Researcher: The target is a pyridoxamine 5'-phosphate oxidase N-terminal domain-containing protein from Micrococcales, and the binder is a 69-residue minibinder.

Target sequence: MTAYEDASPASDADWTRLGAESFVSLGTFRKNGEVVSTPVWIAPDGAALVVTTERSTGKVKRLRRNARVVLQPCSRMGKVEPGAPLVKAVAVVTDTAAAERSATDALGKKYGFQFRAFLTVERFVRRLQRRPGERVILRITRRGAGDDGAD

Starting design: QNKEELVDAVLFRLQQQFYENGGSSSDESRQQFLEKLDKELRENAKNGDPPVFFDKIERVIKAFLSFLQ

Structure prediction before any mutation:
């Protein structure tokens, strides 16, 4: 039994709320079904939600094996308040130039200076570590009708 | 104020690095370390001396990366 099975299909209100929250806990799954949750910046992009992350992260590895995710509003430090909705969804890893441009525009629109500063700090960190890196986009869509009986 | 937004971005970027390097969500020393850095950076952001503030940010980033090894 996993956090995914405990999560609910998103209502329109929950989906809109998730796109508006400053931070959302993104849960991805290990082979044994254990959830690994990290706070992320997230933005609406059409009917989907988008997140950017580094290609080499554990969440990308987990998503390539299991695209199911759970989402929950949280604080910057990942703290979840009692009663916060736990919503199931599907995340696809994409690295096309068009997807990267679209998500960068959406995140930049939502977070403004903070997003630009985050990327500047990232370049500085990469220089200090002498480690090249590449960002990818997670495109997150609501759980499809029919698989779990969700409305 | 841009200084506070910069502090937010720095801390969030370092937090992402920590989790991606296998940091434990239950690690109280991690939580305390991040809270200490948060307080130090916000206190320095109230300082009206920009070269001191930016130097502090650089030192914090380097200290955090050393912590992760």
């Amino acid at each position: 039994m996993t956090a995914y099975e405990d999560a609910s299909p998103a209502s329109d209100a929950d989906w809109t709320r998730l796109g508006a929250e400053s931070f959302v806990s993104l849960g991805t799954f290990r082979k044994n079904g254990e959830v690994v949750s990290t706070p992320v910046w997230i933005a609406p992009d059409g009917a989907a939600l988008v997140v950017t992350t580094e290609r080499s992260t554990g969440k990308v590895k987990r998503l390539r094996r299991n695209a199911r995710v759970v989402l929950q509003p949280c604080s910057r430090m990942g703290k979840v308040e009692p009663g916060a909705p736990l919503v199931k969804a599907v995340a696809v890893v994409t690295d096309t130039a068009a997807a990267e441009r679209s998500a960068t525009d959406a995140l930049g629109k939502k977070y403004g200076f903070q997003f630009r500063a985050f990327l500047t700090v990232e370049r500085f960190v990469r220089r200090l570590q002498r480690r090249p890196g590449e960002r990818v986009i997670l495109r997150i869509t609501r759980r499809g009708a029919g698989d779990d009986g969700a409305d | 104020q841009n200084k506070e937004e910069l502090v937010d971005a720095v801390l969030f970027r370092l937090q992402q690095q920590f989790y991606e390097n296998g940091g434990s969500s239950s690690d109280e020393s991690r939580q305390q370390f991040l809270e200490k850095l948060d307080k130090e950076l916000r206190e320095n952001a109230k300082n009206g001396d920009p070269p001191v503030f930016f130097d502090k940010i650089e030192r914090v980033i380097k200290a955090f990366l050393s912590f992760l090894q």

How does the design sit?

Modeller: Mostly along its first helix. Binder F12 nestles among target F23, P39, V40, W41 and F118, and binder R13 forms salt bridges with target E54 and E122. The second helix lies by the target's R76 and M77 loop, and the third against its F124, V125 and L128. All structures and binding effects here are computed rather than measured, so they may be mistaken.

Researcher: What does Q to R at position 31 of the binder do?

Modeller: Predicted binding is about the same. On the second helix, arginine rests against target M77, which glutamine only grazes, but the fuller contact brings no evident benefit. The starting design remains the current lead.

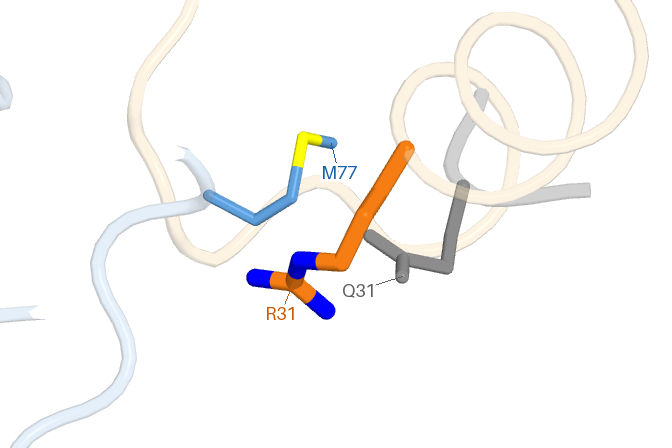
Q to R at position 31 beside target M77, with the old side chain gray, the new one orange and target residues blue. The close-ups each come from a single predicted structure, whose polar contacts are dashed; the text follows the consensus of the predictions, so the two can differ.

Researcher: And D to A at position 8?

Modeller: There is no real predicted change, so it is not kept. This first-helix aspartate hydrogen-bonds to target Q114, while alanine hardly reaches it. That bond seems dispensable here.

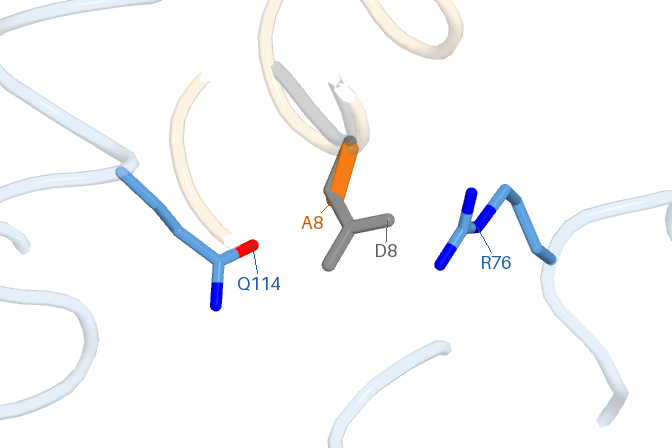
D to A at position 8, with target R76 and Q114.

Researcher: What about Q to P at position 16?

Modeller: A large predicted loss. The glutamine hydrogen-bonds to the backbone of target P39 and leans on F118, whereas the mutant has no reliable placement. Proline cannot donate that bond and probably also distorts the first helix.

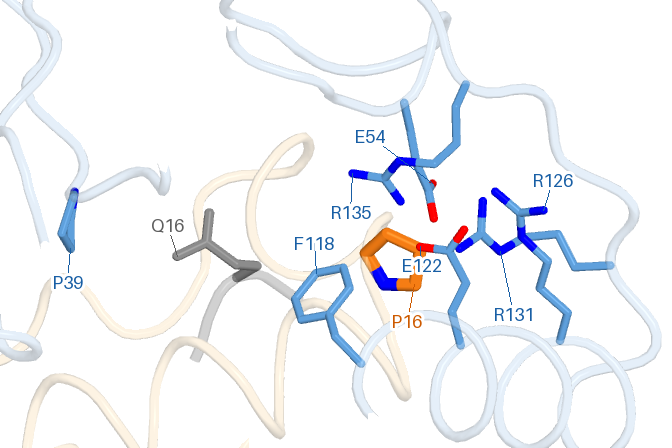
Q to P at position 16, overlaid on the earlier pose near target P39 and F118.

Researcher: And Q to R at position 16?

Modeller: That mutant is a poorer predicted binder. Arginine keeps the target F118 contact but trades the P39 bond for one to T53, bringing its positive charge near target K59. Binder D8 gains a salt bridge with target R76, while binder R13 loses its bridge to E54. The missing backbone bond and charge repulsion may both contribute.

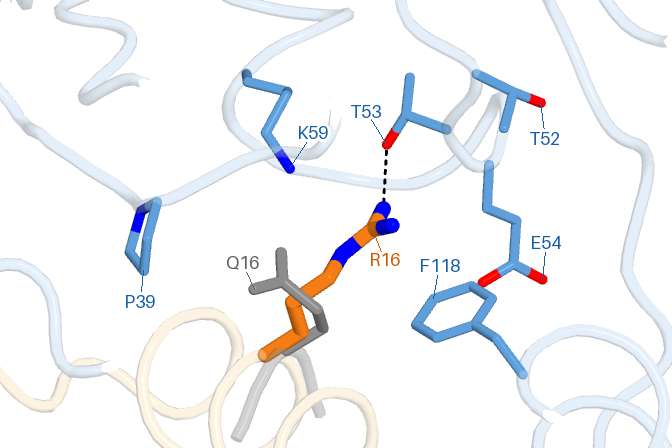
Q to R at position 16, with target P39, T53, K59 and F118.

Researcher: How does A to V at position 9 fare?

Modeller: It comes out level in predicted binding, and alanine stays. Both meet Q114, A117 and F118 on a target helix, so the extra bulk finds no new partner. Binder F12 exchanges target P39 for R76, and binder D8 loses its Q114 bond.

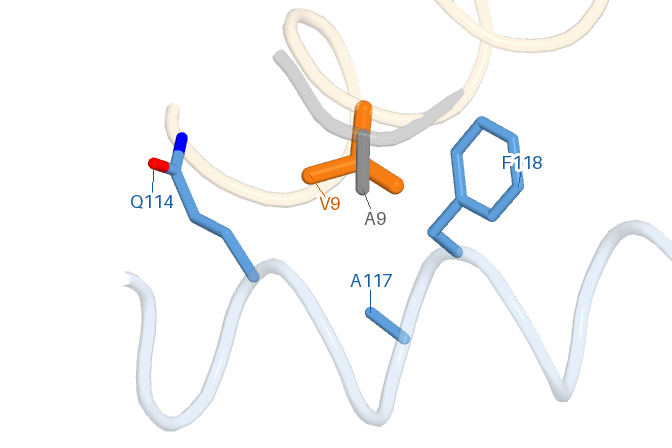
A to V at position 9, with target Q114, A117 and F118.

Researcher: What happens with L to Q at position 6?

Modeller: The predicted loss is large. The first-helix leucine only brushes target F113 and A117, yet with glutamine the binder cannot be placed with confidence. Such light contacts hardly explain that; perhaps the hydrophobic side chain supports the binder's own fold.

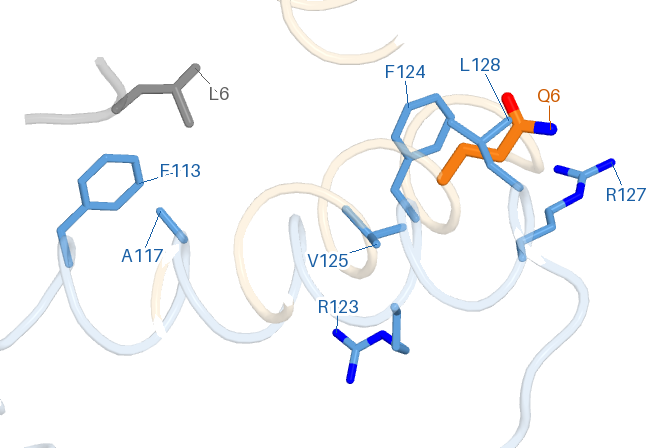
L to Q at position 6, overlaid on the earlier pose near target F113 and A117.

Researcher: And L to I at position 11?

Modeller: This gives a predicted gain and becomes the current lead. Either side chain just skims target R76 from the first helix, so the contacts do not account for the improvement.

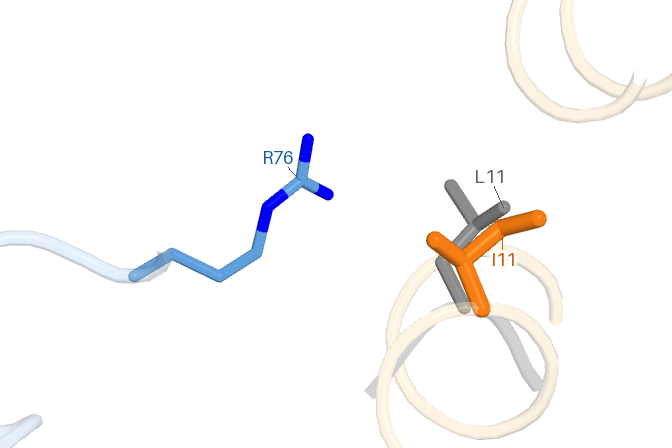
L to I at position 11, with target R76.

Researcher: What about L to R at position 65?

Modeller: It is a poorer predicted binder than the current lead. The third-helix leucine lies against target V125, whereas arginine gives that up and approaches the positive target R131. First-helix contacts shift too, gaining target V121 and V125 but losing some with F113 and Q114. Replacing hydrophobic contact with repulsion is a plausible cause.

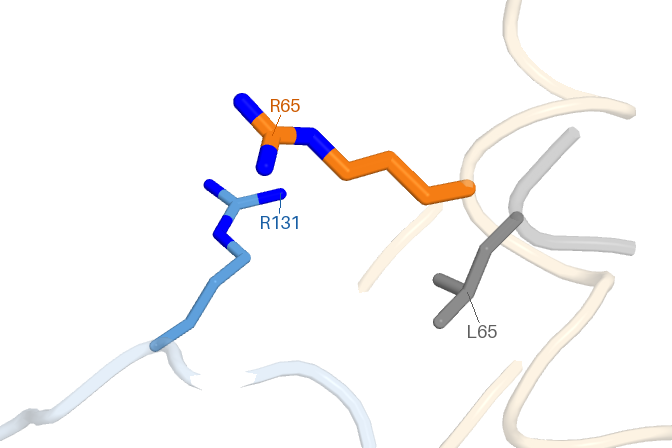
L to R at position 65 near target R131, with the old binder overlaid on the new pose.

Researcher: How about D to V at position 8?

Modeller: That brings a large predicted loss. In the current lead, the aspartate forms a salt bridge with target R76 as well as its Q114 bond, and with valine no dependable pose emerges. Since alanine is tolerated in the starting design, losing the acid may not be the whole cause. Valine's branched shape may suit this helical site badly.

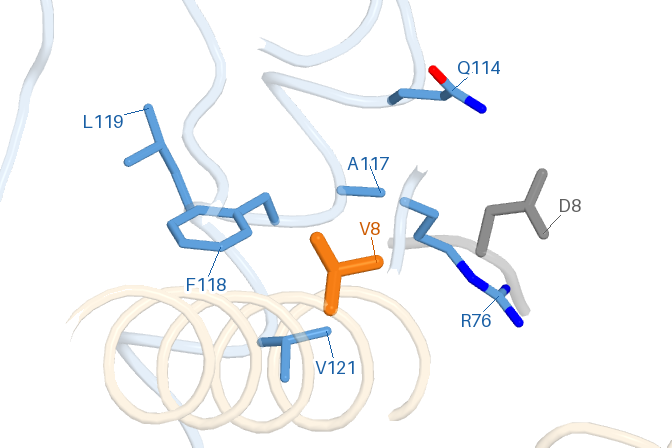
D to V at position 8, overlaid on the earlier pose near target R76 and Q114.

Researcher: And V to L at position 10?

Modeller: The result is a predicted loss. Leucine reaches from the first helix onto target V121, which valine scarcely meets. Binder I61 also gains target L128, while binder L6 loses F113. The larger side chain may nudge the helices out of their preferred fit.

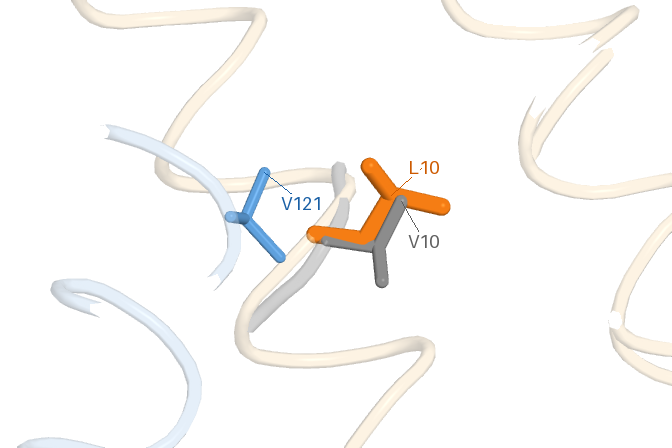
V to L at position 10, with target V121.

Researcher: What does F to Y at position 12 do?

Modeller: It makes a better predicted binder, which takes over as the current lead. The ring keeps target F23, V40, W41 and F118, and tyrosine adds a hydrogen bond to the W41 backbone. Its hydroxyl probably satisfies a polar group at the edge of this hydrophobic pocket. Binder R13 also gains target V125, and binder E35 and D38 reach M77, though binder L6 and Q16 lose hydrophobic contacts.

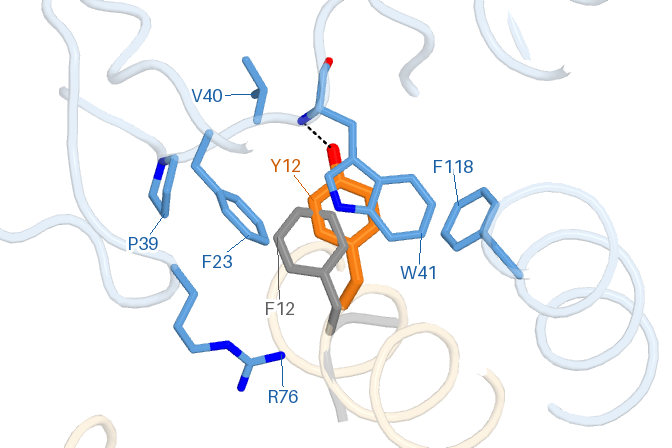
F to Y at position 12, with target F23, V40, W41 and F118.

Researcher: And N to L at position 2?

Modeller: Predicted binding holds steady, so it is left out. At the start of the first helix, leucine settles against target F113, which asparagine only brushes. The contact may be too peripheral to matter.

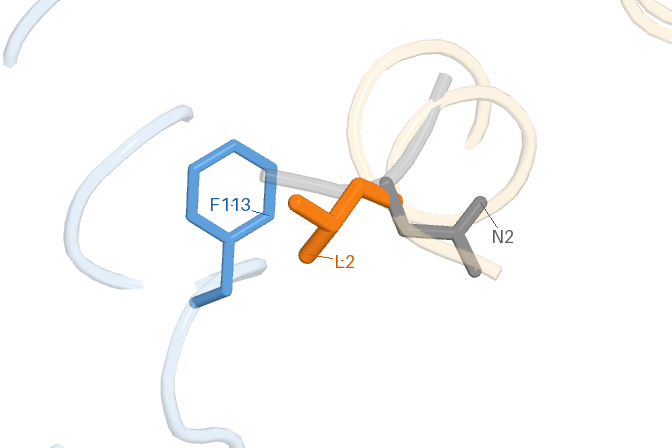
N to L at position 2, with target F113.

Researcher: What about R to F at position 13?

Modeller: A predicted loss. Phenylalanine keeps arginine's contacts with target F118, V121, E122 and V125 but cannot form its salt bridges with E54 and E122. Binder Q17 also loses a hydrogen bond to target Q129. The charge appears useful, even with the positive target R135 nearby.

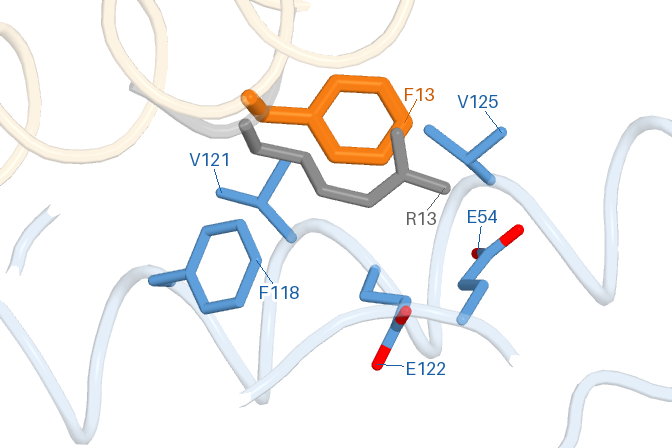
R to F at position 13, with target E54, F118, V121, E122 and V125.

Researcher: How does Y to W at position 12 fare?

Modeller: This mutant is a poorer predicted binder. Tryptophan adds target P39 and R76 to the pocket contacts but lacks tyrosine's bond to the W41 backbone. Binder R13 also slips off target V125, and binder D38 off M77. That hydrogen bond seems worth more than a bigger ring.

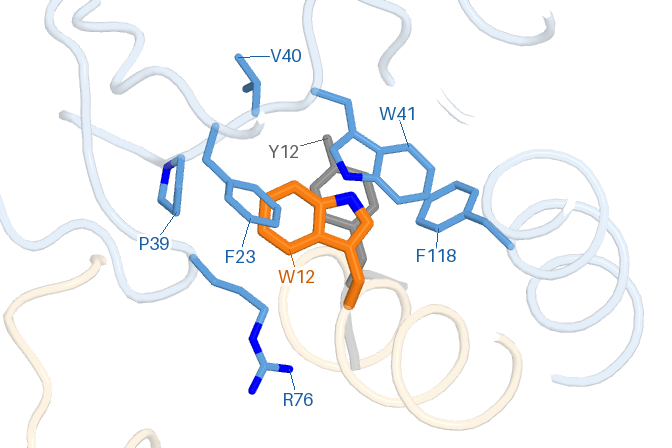
Y to W at position 12, with target F23, P39, V40, W41, R76 and F118.

Researcher: And E to D at position 20?

Modeller: A predicted gain, making this the current lead. The first-helix glutamate hydrogen-bonds to target T53 but sits near the negative E54. The shorter aspartate gives up both, stays against target T57 and forms a salt bridge with K59. It probably helps by placing the same charge beside a more suitable partner.

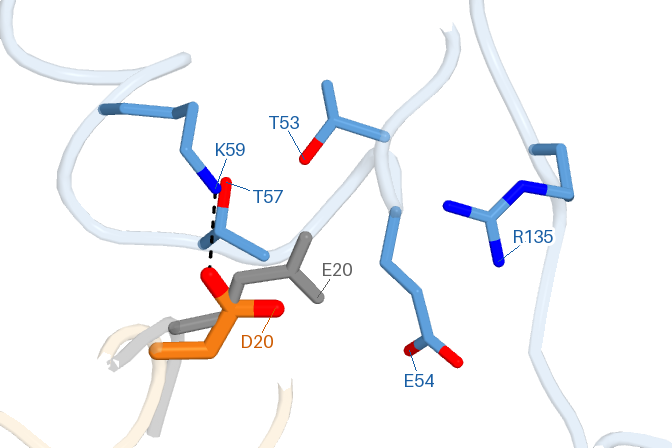
E to D at position 20, with target T53, E54, T57 and K59.

Researcher: What does R to F at position 13 do in this lead?

Modeller: Again there is a predicted loss. Arginine now bridges only to target E122, and phenylalanine removes that bridge while covering the same surface. Binder V10, Q17 and I61 also lose their contacts with target V121, Q129 and F124, respectively. The repeated result suggests that the E122 pairing matters.

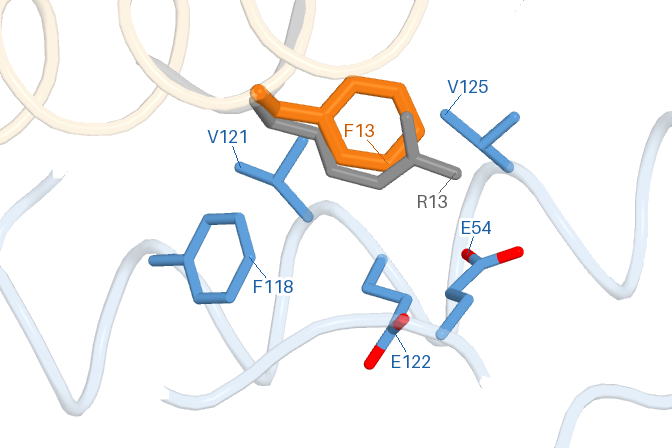
R to F at position 13, with target E54, F118, V121, E122 and V125.

Researcher: And N to L at position 2 in this lead?

Modeller: It makes no appreciable difference to predicted binding. Leucine once more makes fuller contact with target F113, and asparagine stays.

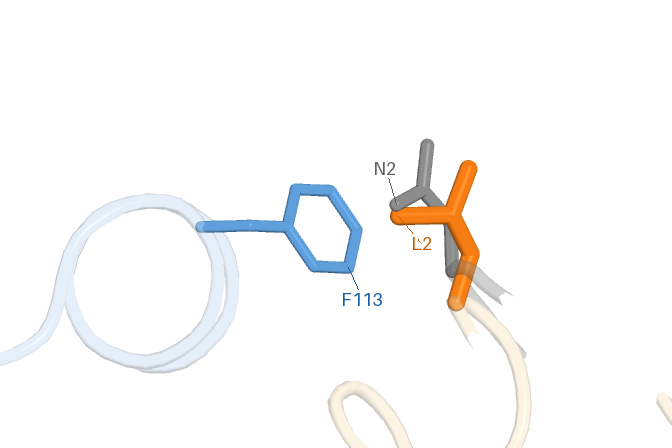
N to L at position 2, beside target F113.

Researcher: What about Q to D at position 16?

Modeller: It is a far poorer predicted binder. Aspartate bonds to target T53 and forms salt bridges with K59 and R135, but abandons the P39 backbone. Binder D20 gains a bridge to target R62, while binder D8, Y12 and Q17 lose contacts with target Q114, F23 and Q129, respectively. No replacement here shows glutamine's P39 bond, which suggests that it holds the helix in place better than new charge pairs do.

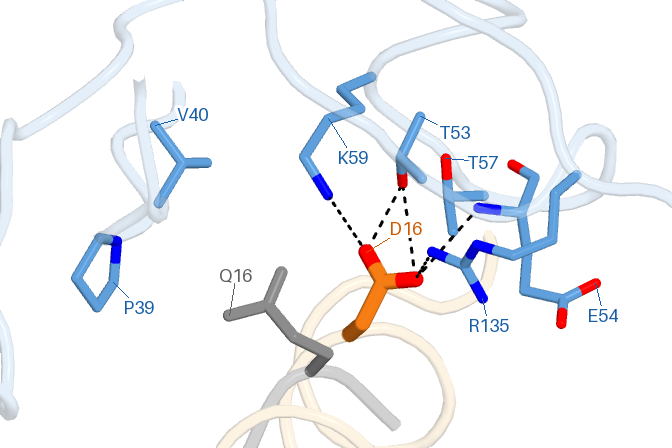
Q to D at position 16, with target P39, T53, K59 and R135.

Researcher: And S to V at position 26?

Modeller: The mutation causes a large predicted loss. Neither residue makes a lasting target contact from this binder loop, yet the pose shifts, and contacts with target Q114, F23 and Q129 disappear. The effect looks indirect, perhaps because serine helps shape the turn into the second helix.

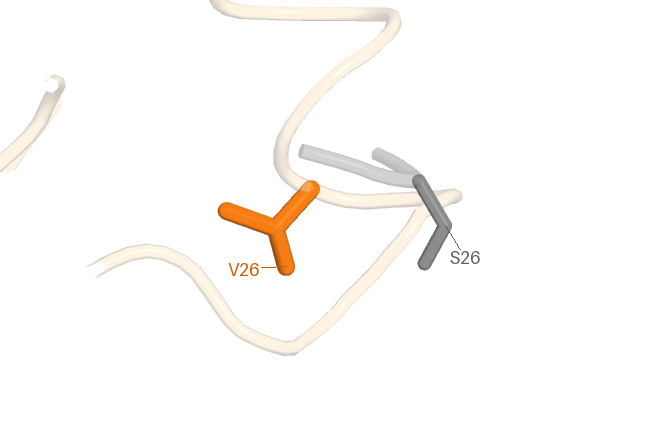
S to V at position 26, with the old binder overlaid on the new pose and no target residue close enough to draw.

Researcher: Which design comes out best overall?

Modeller: The one carrying L to I at position 11, F to Y at position 12 and E to D at position 20. It is a far better predicted binder than the start, with a confidently modelled interface.

Final design: QNKEELVDAVIYRLQQQFYDNGGSSSDESRQQFLEKLDKELRENAKNGDPPVFFDKIERVIKAFLSFLQ

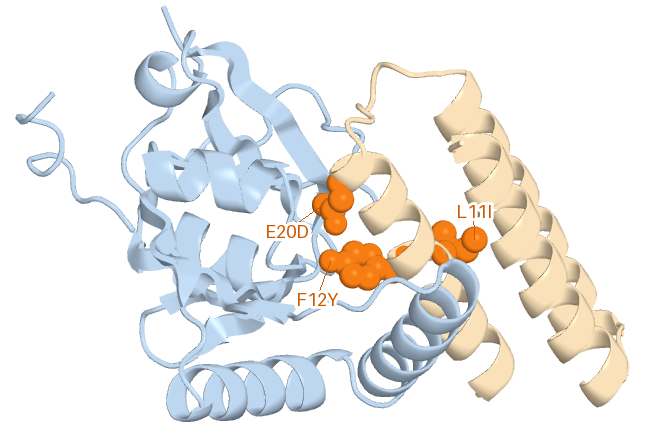
The final complex, with the target pale blue, the binder pale orange and side chains that differ from the start as orange spheres.

Researcher: What does this target want from a binder?

Modeller: The predictions favor a first helix with well-placed polar groups amid hydrophobic contacts. Binder position 12 suits tyrosine, which fills the pocket and bonds to the target W41 backbone. Position 13 suits arginine, paired with target E122; position 16 glutamine, bonded to the target P39 backbone; and position 20 a short acid facing target K59. On the third helix, binder L65 supplies hydrophobic contact with target V125. Binder I11, L6 and S26 are also preferred, for reasons their contacts leave unclear.

In the binder, the predictions argue against proline or charge at 16, phenylalanine at 13, valine at 8 or 26, glutamine at 6, arginine at 65 and extra bulk at 10 or 12. More contact alone, as at positions 2 and 31, brings no predicted gain.